Student: A tryptophan sits among histidines at this site on the Rieske 2Fe-2S domain-containing protein from Hydrogenedentes bacterium. The binder is an antibody Fv.

Target: MRIVPSAEITRNAGPPVCYDPRMEERYVKIAKVSDFEGLRFRKYKLLARNVAIFRDPDGSMFATEISCKHQNWDLTTGRFEGDVVTCPRHGWIYNVRTGDCLTHESTRLRRYGLKVEGDDVFITLLPIEEN

Starting binder: VH: QVQLVQSGAEVAKPGTSVKLSCKASGYTSTYDIEQWVKQRPGQGLEWIGTILTVPGKPGYAQKFQGKATLTADKSSKTVYMHLSSLASEDSAVYYCARLFYNRRKYKHYWGQGTSVTVSS VL: DIVMTQSHLSMSTSLGDPVSITCKASQDVDKFVAWYQQKPGQSPRRLIYSASKRDIGVPDRFTGSGAGTDFTFTISSVQAEDLAVYYCQQDSDRPYTFGGGTKLEIK

A model of the two together, with the target as the first chain:
Amino acid sequence: MRIVPSAEITRNAGPPVCYDPRMEERYVKIAKVSDFEGLRFRKYKLLARNVAIFRDPDGSMFATEISCKHQNWDLTTGRFEGDVVTCPRHGWIYNVRTGDCLTHESTRLRRYGLKVEGDDVFITLLPIEEN
Amino acid sequence: QVQLVQSGAEVAKPGTSVKLSCKASGYTSTYDIEQWVKQRPGQGLEWIGTILTVPGKPGYAQKFQGKATLTADKSSKTVYMHLSSLASEDSAVYYCARLFYNRRKYKHYWGQGTSVTVSS
Amino acid sequence: DIVMTQSHLSMSTSLGDPVSITCKASQDVDKFVAWYQQKPGQSPRRLIYSASKRDIGVPDRFTGSGAGTDFTFTISSVQAEDLAVYYCQQDSDRPYTFGGGTKLEIK
Repeated sequence: MRIVPSAEITRNAGPPVCYDPRMEERYVKIAKVSDFEGLRFRKYKLLARNVAIFRDPDGSMFATEISCKHQNWDLTTGRFEGDVVTCPRHGWIYNVRTGDCLTHESTRLRRYGLKVEGDDVFITLLPIEEN
Repeated sequence: QVQLVQSGAEVAKPGTSVKLSCKASGYTSTYDIEQWVKQRPGQGLEWIGTILTVPGKPGYAQKFQGKATLTADKSSKTVYMHLSSLASEDSAVYYCARLFYNRRKYKHYWGQGTSVTVSS
Repeated sequence: DIVMTQSHLSMSTSLGDPVSITCKASQDVDKFVAWYQQKPGQSPRRLIYSASKRDIGVPDRFTGSGAGTDFTFTISSVQAEDLAVYYCQQDSDRPYTFGGGTKLEIK
């Protein structure tokens, strides 16, 4: 995996002019761990995609797509019950930790790769392959 | 091996209520979605509502708001449907159907149906 | 509520012949349509989900197609055991409404 050195390049970056199929291997700095003080998650835009980074009480973190795969509604506006969120628009239900859609087996939320180095949080530019 | 077993037939008087059940067996689930469906004699399928078995949040068709109430008991893997203020048009077979989810694998099953007869 | 319309209440066909059953949604439901088979005296069984995907254990002769508002369910070679009522259902927007059903009769 490769690490892109600047978070400011990645937070609101649009897609590059020409997509490299290996872009999912590139890490970019997107946040600081200290940004999550008192918060379970924060939402970011990356290459025109909504991404959420979650932090557990034990300090572990993960990054996932957070738009409903139905019509791209922001899932963070929905009701969470543990790791399970219900989209408020059409009632599609997801496990944000595993990415699985519990109501519609043909779709899922994809994970981003995530690394923490000191106070710096890095994620991949594109979702990673999980199959 | 996976089964949805529904409670037995009900005969009830108008104005009373009944509580139907749908119990899952033969499958370890984490989060399941169950829908309930009404079918009057000789007629088609009518969607009543759905419930996520954890945390037990229901949603209903507007026609069934106030008529049907869905609740879930996680420990027994059972969903209940309460039908209130029974009338003749409530005489039907009621089905549960569940989308089972575990370990990224989905299975979809129907219960055998419960007949409700409302008679004076 | 989204209305799902199956234009034929019944259809007759011969063993071995193809048959297609249609379903029209009153508004765009993308690919989120399922097809169910209900044999006499039995519970329904899901055959197709997401317009075109067969459920586990469903024979290859059962197929589905369509997107948006127009959907088709096809049995490529009708068998005797296919005598049933067939329903479409949309699961895009709640309430997840069913079509009125199409009874398949075998000549």

Tutor: All structures and binding effects here are model predictions, not experimental findings. Numbering is sequential along each chain. Binder residues are marked heavy or light, and the rest are the target's. Each round is compared with the template, the best design so far.

Student: Heavy L99 rests against T103 and E105. Would ordering heavy L99→I give me a better binder?

Tutor: No, a worse one is predicted. No reliable pose emerges, so contacts cannot explain it. Isoleucine branches nearer the backbone and may fit this part of CDR-H3 poorly.

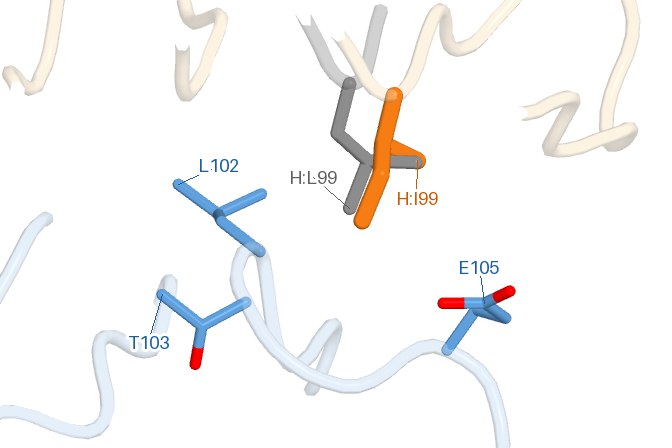
Heavy L99→I, with the old side chain gray, the new one orange, and target L102, T103 and E105 blue. The close-ups each come from a single predicted structure, whose polar contacts are dashed; the text follows the consensus of the predictions, so the two can differ.

Student: Light R94 grazes H90 and G91. True or false: light R94→K would boost affinity.

Tutor: True, predicted affinity rises, and this becomes the template. The lysine in CDR-L3 makes no lasting target contact, while heavy Y31 leaves V84 and heavy L99 leaves T103. The contacts don't explain the gain.

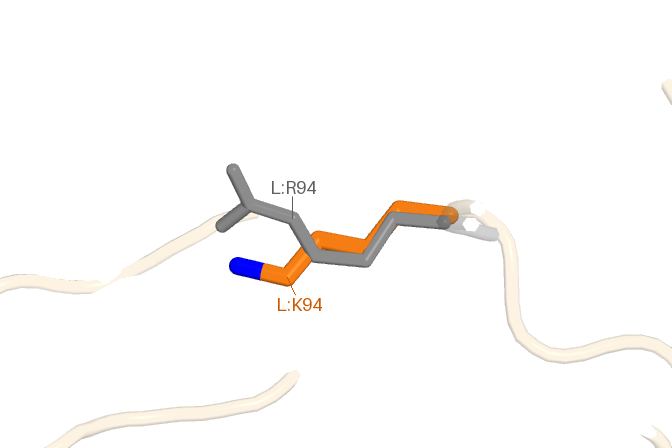
Light R94→K, with the old binder laid onto the new pose and no target residue close enough to draw.

Student: Heavy I33, in CDR-H1, lies against T103. Does the heavy I33→T variant lose affinity?

Tutor: No, modelled affinity is preserved, and the template stays. Threonine only brushes L102 and T103, suggesting that close packing here matters little.

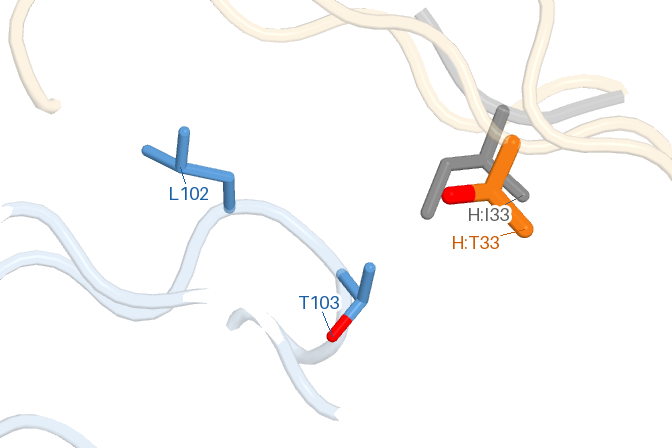
Heavy I33→T beside target L102 and T103.

Student: Light F32, in CDR-L1, contacts W92, S106 and T107. Would light F32→Y give me a better binder?

Tutor: No, it is predicted to be worse. Tyrosine keeps W92 but loses the other two, perhaps because accommodating its hydroxyl shifts the ring.

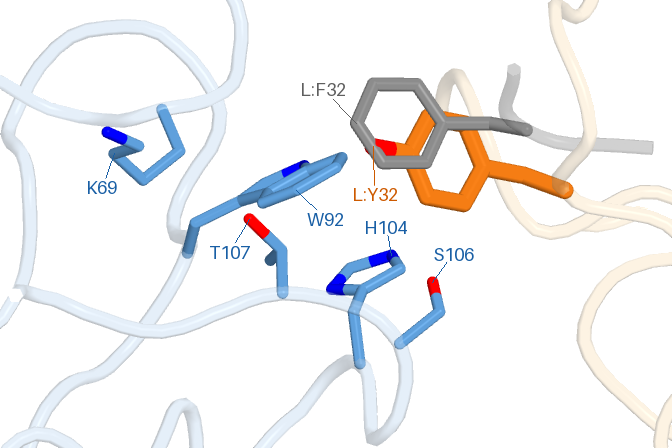
Light F32→Y with target K69, W92, H104, S106 and T107.

Student: Light S92 hydrogen-bonds to H70 through both backbone and side chain. True or false: light S92→Y would boost affinity.

Tutor: True, computed affinity goes up, and the mutation is kept. Tyrosine retains the backbone bond, bonds to H70's own backbone and lies against that histidine. Light F32 also gains H104, and heavy Y31 regains V84. The larger side chain probably covers surface that serine cannot reach.

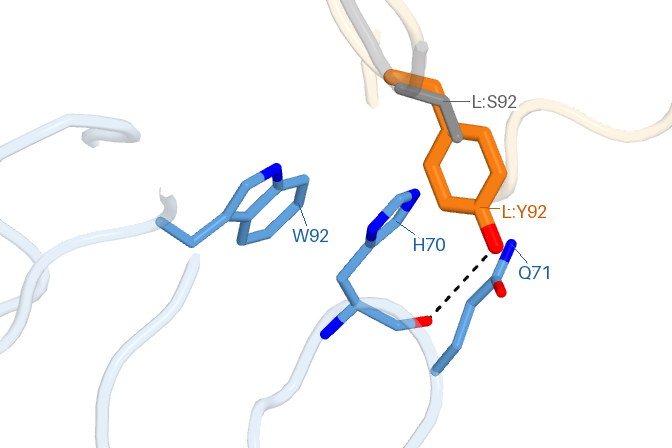
Light S92→Y near target H70, Q71 and W92.

Student: Heavy L52 touches I93, heavy L99 touches E105, and light D93 hydrogen-bonds to H70. Does heavy L52→F/heavy L99→M/light D93→E lose affinity?

Tutor: No, predicted affinity holds, leaving the template unchanged. Phenylalanine adds L102 and T103, and methionine adds T103, but glutamate merely skims H70 and Q71. Extra packing may offset the lost hydrogen bond.

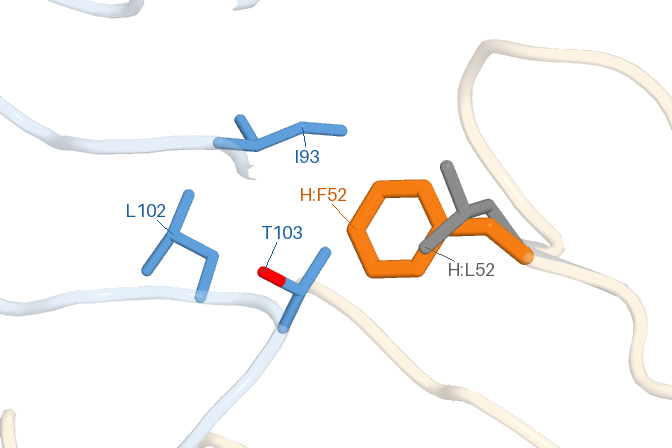
Heavy L52→F with target I93, L102 and T103.

Student: Heavy L99 still rests on E105. Would heavy L99→I improve the present template?

Tutor: No, binding is again predicted to weaken. Isoleucine hardly reaches E105, heavy R104 loses T98, and heavy K57 approaches the like-charged R79. Since methionine is tolerated, at least in combination, branching near the backbone may be the problem.

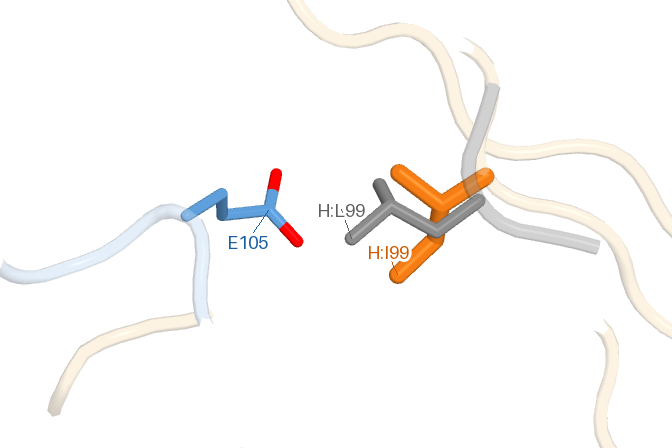
Heavy L99→I beside target E105.

Student: Heavy Y31 sits against V84 and L102. True or false: heavy Y31→W would boost affinity.

Tutor: False; expected affinity stays level, so tyrosine remains. Tryptophan meets the same hydrophobic pair, and its extra bulk apparently adds nothing.

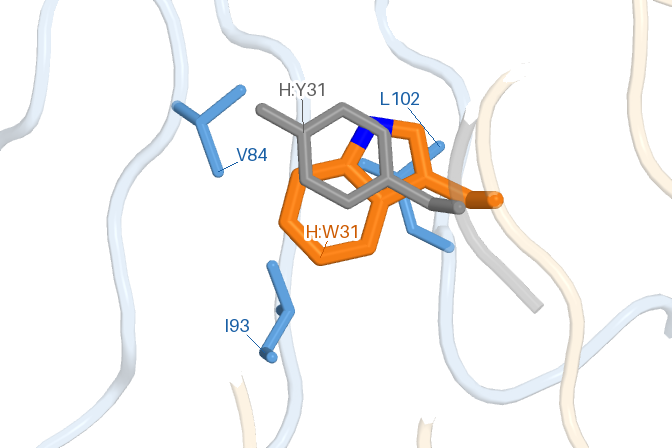
Heavy Y31→W near target V84, I93 and L102.

Student: Heavy I33 now grazes L102 and T103. Heavy Y101 lies against D100 and L102, hydrogen-bonding to the former, and light D55 has no stable contact. Does heavy I33→N/heavy Y101→G/light D55→H lose affinity?

Tutor: Yes, the predicted loss is large. Asparagine meets T103 and histidine brushes E105, but glycine loses all the tyrosine's contacts. Heavy R104 also loses T98 and its packing against D100. Removing the ring and loosening CDR-H3 is a plausible cause, though no mutation is isolated.

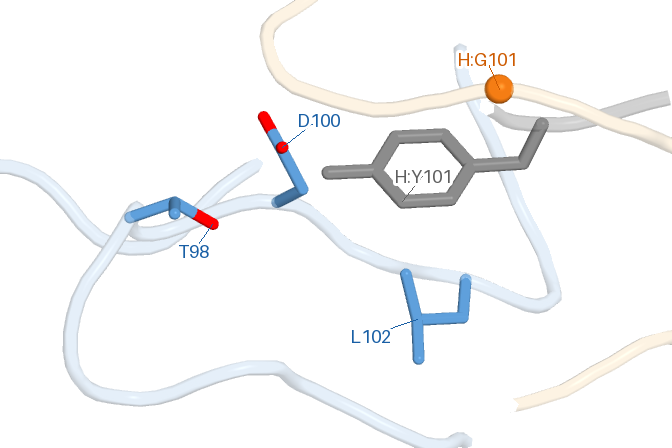
Heavy Y101→G with target T98, D100 and L102.

Student: Light Y92 lies against H70 and hydrogen-bonds to it. Would ordering light Y92→R give me a better binder?

Tutor: No, an equivalent one is predicted, and the template stands. Arginine reproduces the H70 contacts, so reach and hydrogen bonding may matter more than an aromatic ring.

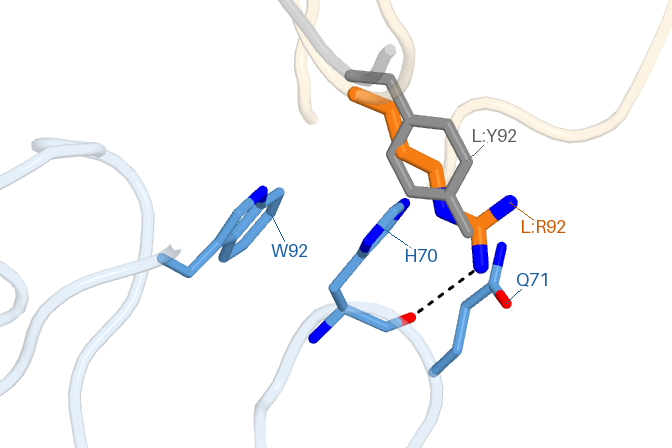
Light Y92→R near target H70, Q71 and W92.

Student: Heavy Y31 contacts V84 and L102, and light F32 contacts W92, H104, S106 and T107. Light D91's backbone bonds to H104. True or false: heavy Y31→F/light F32→Y/light D91→S would boost affinity.

Tutor: True, modelled affinity rises, and all three enter the template. Heavy F31 settles against I93, L102 and T103, a largely nonpolar patch that should suit a ring without a hydroxyl. Light Y32 touches W92 and H104 and hydrogen-bonds to T107. Light S91 keeps the backbone bond, and light Y92 gains W92. Light F32→Y hurts alone on an earlier template, so its new neighbours may accommodate it, but the credit belongs to the set.

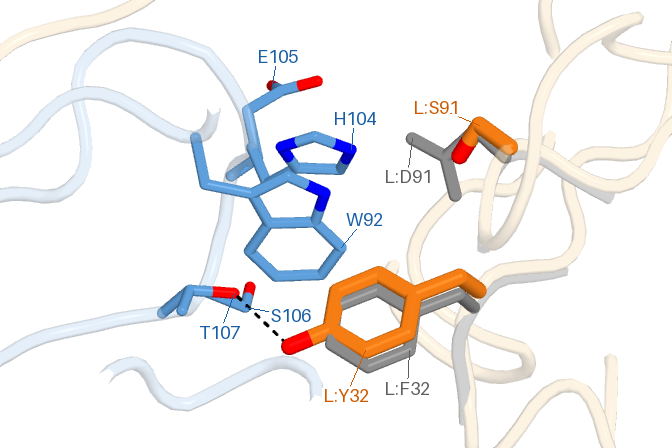
Light F32→Y/light D91→S with target W92, H104, E105, S106 and T107.

Student: Heavy P55 and heavy K57 lack steady contacts, while light K31 touches S106 and bonds to its backbone. Does heavy P55→L/heavy K57→I/light K31→I lose affinity?

Tutor: No, computed affinity is about the same, so the template stays. Heavy L55 finds no partner, heavy I57 grazes R79, and light I31 skims S106. A new hydrogen bond from light K53 to S106 may compensate for the lost one.

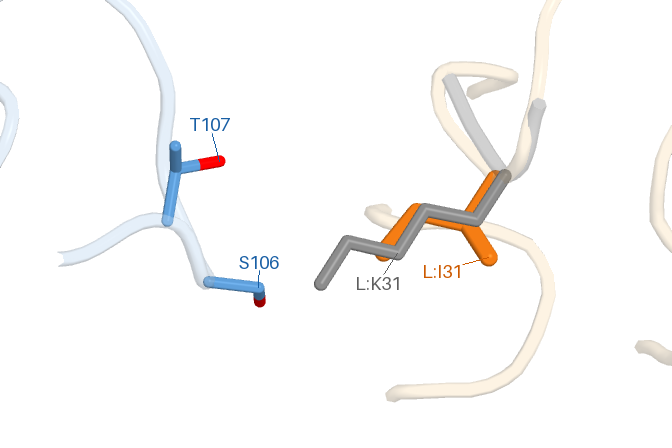
Light K31→I beside target S106 and T107.

Student: Heavy F31 covers I93, L102 and T103, light Y49 touches E105, and light D93 bonds to H70. Would heavy F31→Y/light Y49→F/light D93→L give me a better binder?

Tutor: No, a worse one is predicted. Heavy Y31 returns to V84 and L102, and light F49 keeps E105. Light L93 trades the H70 bond for contact with H90, and light Y92 loses W92. The shifted ring or the lost bond could be responsible, but their effects cannot be separated.

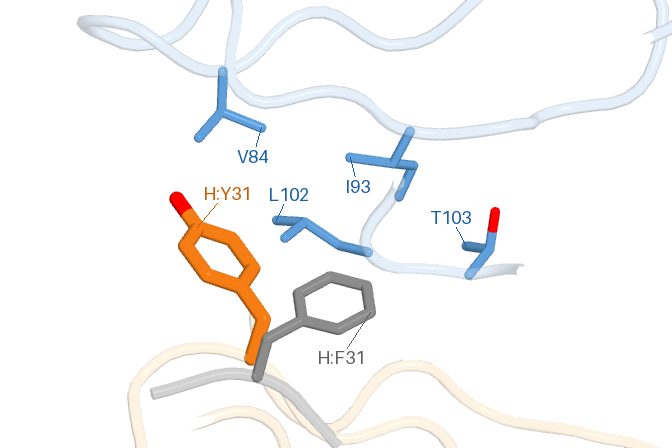
Heavy F31→Y with target V84, I93, L102 and T103.

Student: Light Y92 hydrogen-bonds to H70 and rests against both H70 and W92. True or false: light Y92→N would boost affinity.

Tutor: False; predicted affinity falls sharply. Asparagine still bonds to H70 but packs against neither ring, and light D93 loses its H70 bond. Like serine, it seems too short to supply the packing that tyrosine or arginine offers.

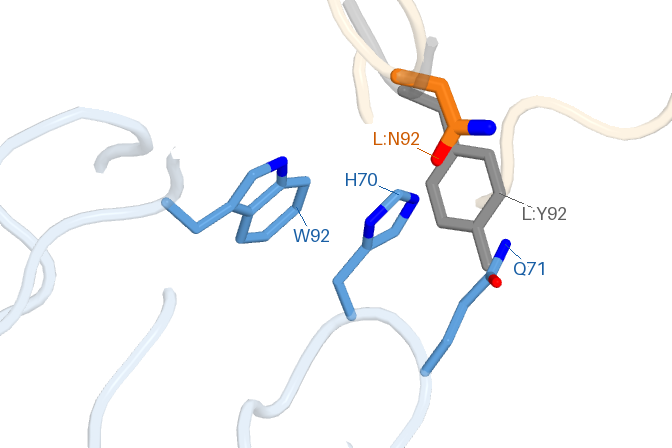
Light Y92→N near target H70, Q71 and W92.

Student: Which design comes out best overall?

Tutor: The one carrying heavy Y31→F/light F32→Y/light D91→S/light S92→Y/light R94→K. It is predicted to bind far better than the start, with a confidently modelled interface.

Its sequence: VH: QVQLVQSGAEVAKPGTSVKLSCKASGYTSTFDIEQWVKQRPGQGLEWIGTILTVPGKPGYAQKFQGKATLTADKSSKTVYMHLSSLASEDSAVYYCARLFYNRRKYKHYWGQGTSVTVSS VL: DIVMTQSHLSMSTSLGDPVSITCKASQDVDKYVAWYQQKPGQSPRRLIYSASKRDIGVPDRFTGSGAGTDFTFTISSVQAEDLAVYYCQQSYDKPYTFGGGTKLEIK

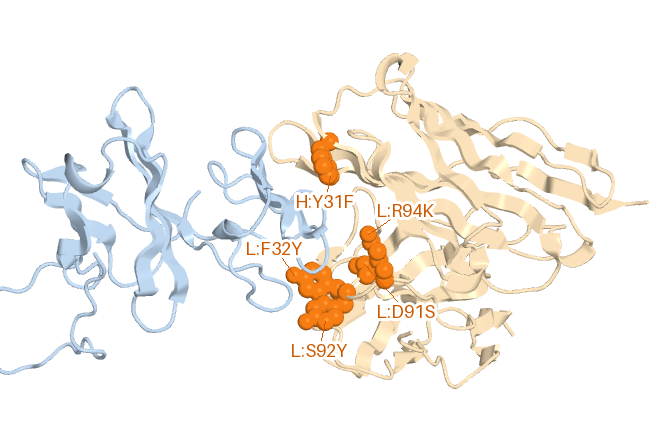
The whole final complex, with the target pale blue, the binder pale orange and side chains that differ from the start as orange spheres.

Student: What does this target want from a binder?

Tutor: The predictions favor a long, hydrogen-bonding side chain at light 92, tyrosine or arginine, lying against H70. They favor heavy F31 on the I93 and L102 patch, light Y32 by W92 and T107, and light S91 at H104, taken together. Lysine is preferred to arginine at light 94, for unclear reasons.

The modelled interface also keeps heavy L99 against E105 and the ring of heavy Y101 over D100 and L102. Heavy R104 forms a salt bridge with D100, and light R46 with E105, though neither is varied.

The predictions argue against isoleucine at heavy 99, short polar residues at light 92, light F32→Y on its own and, less certainly, glycine at heavy 101.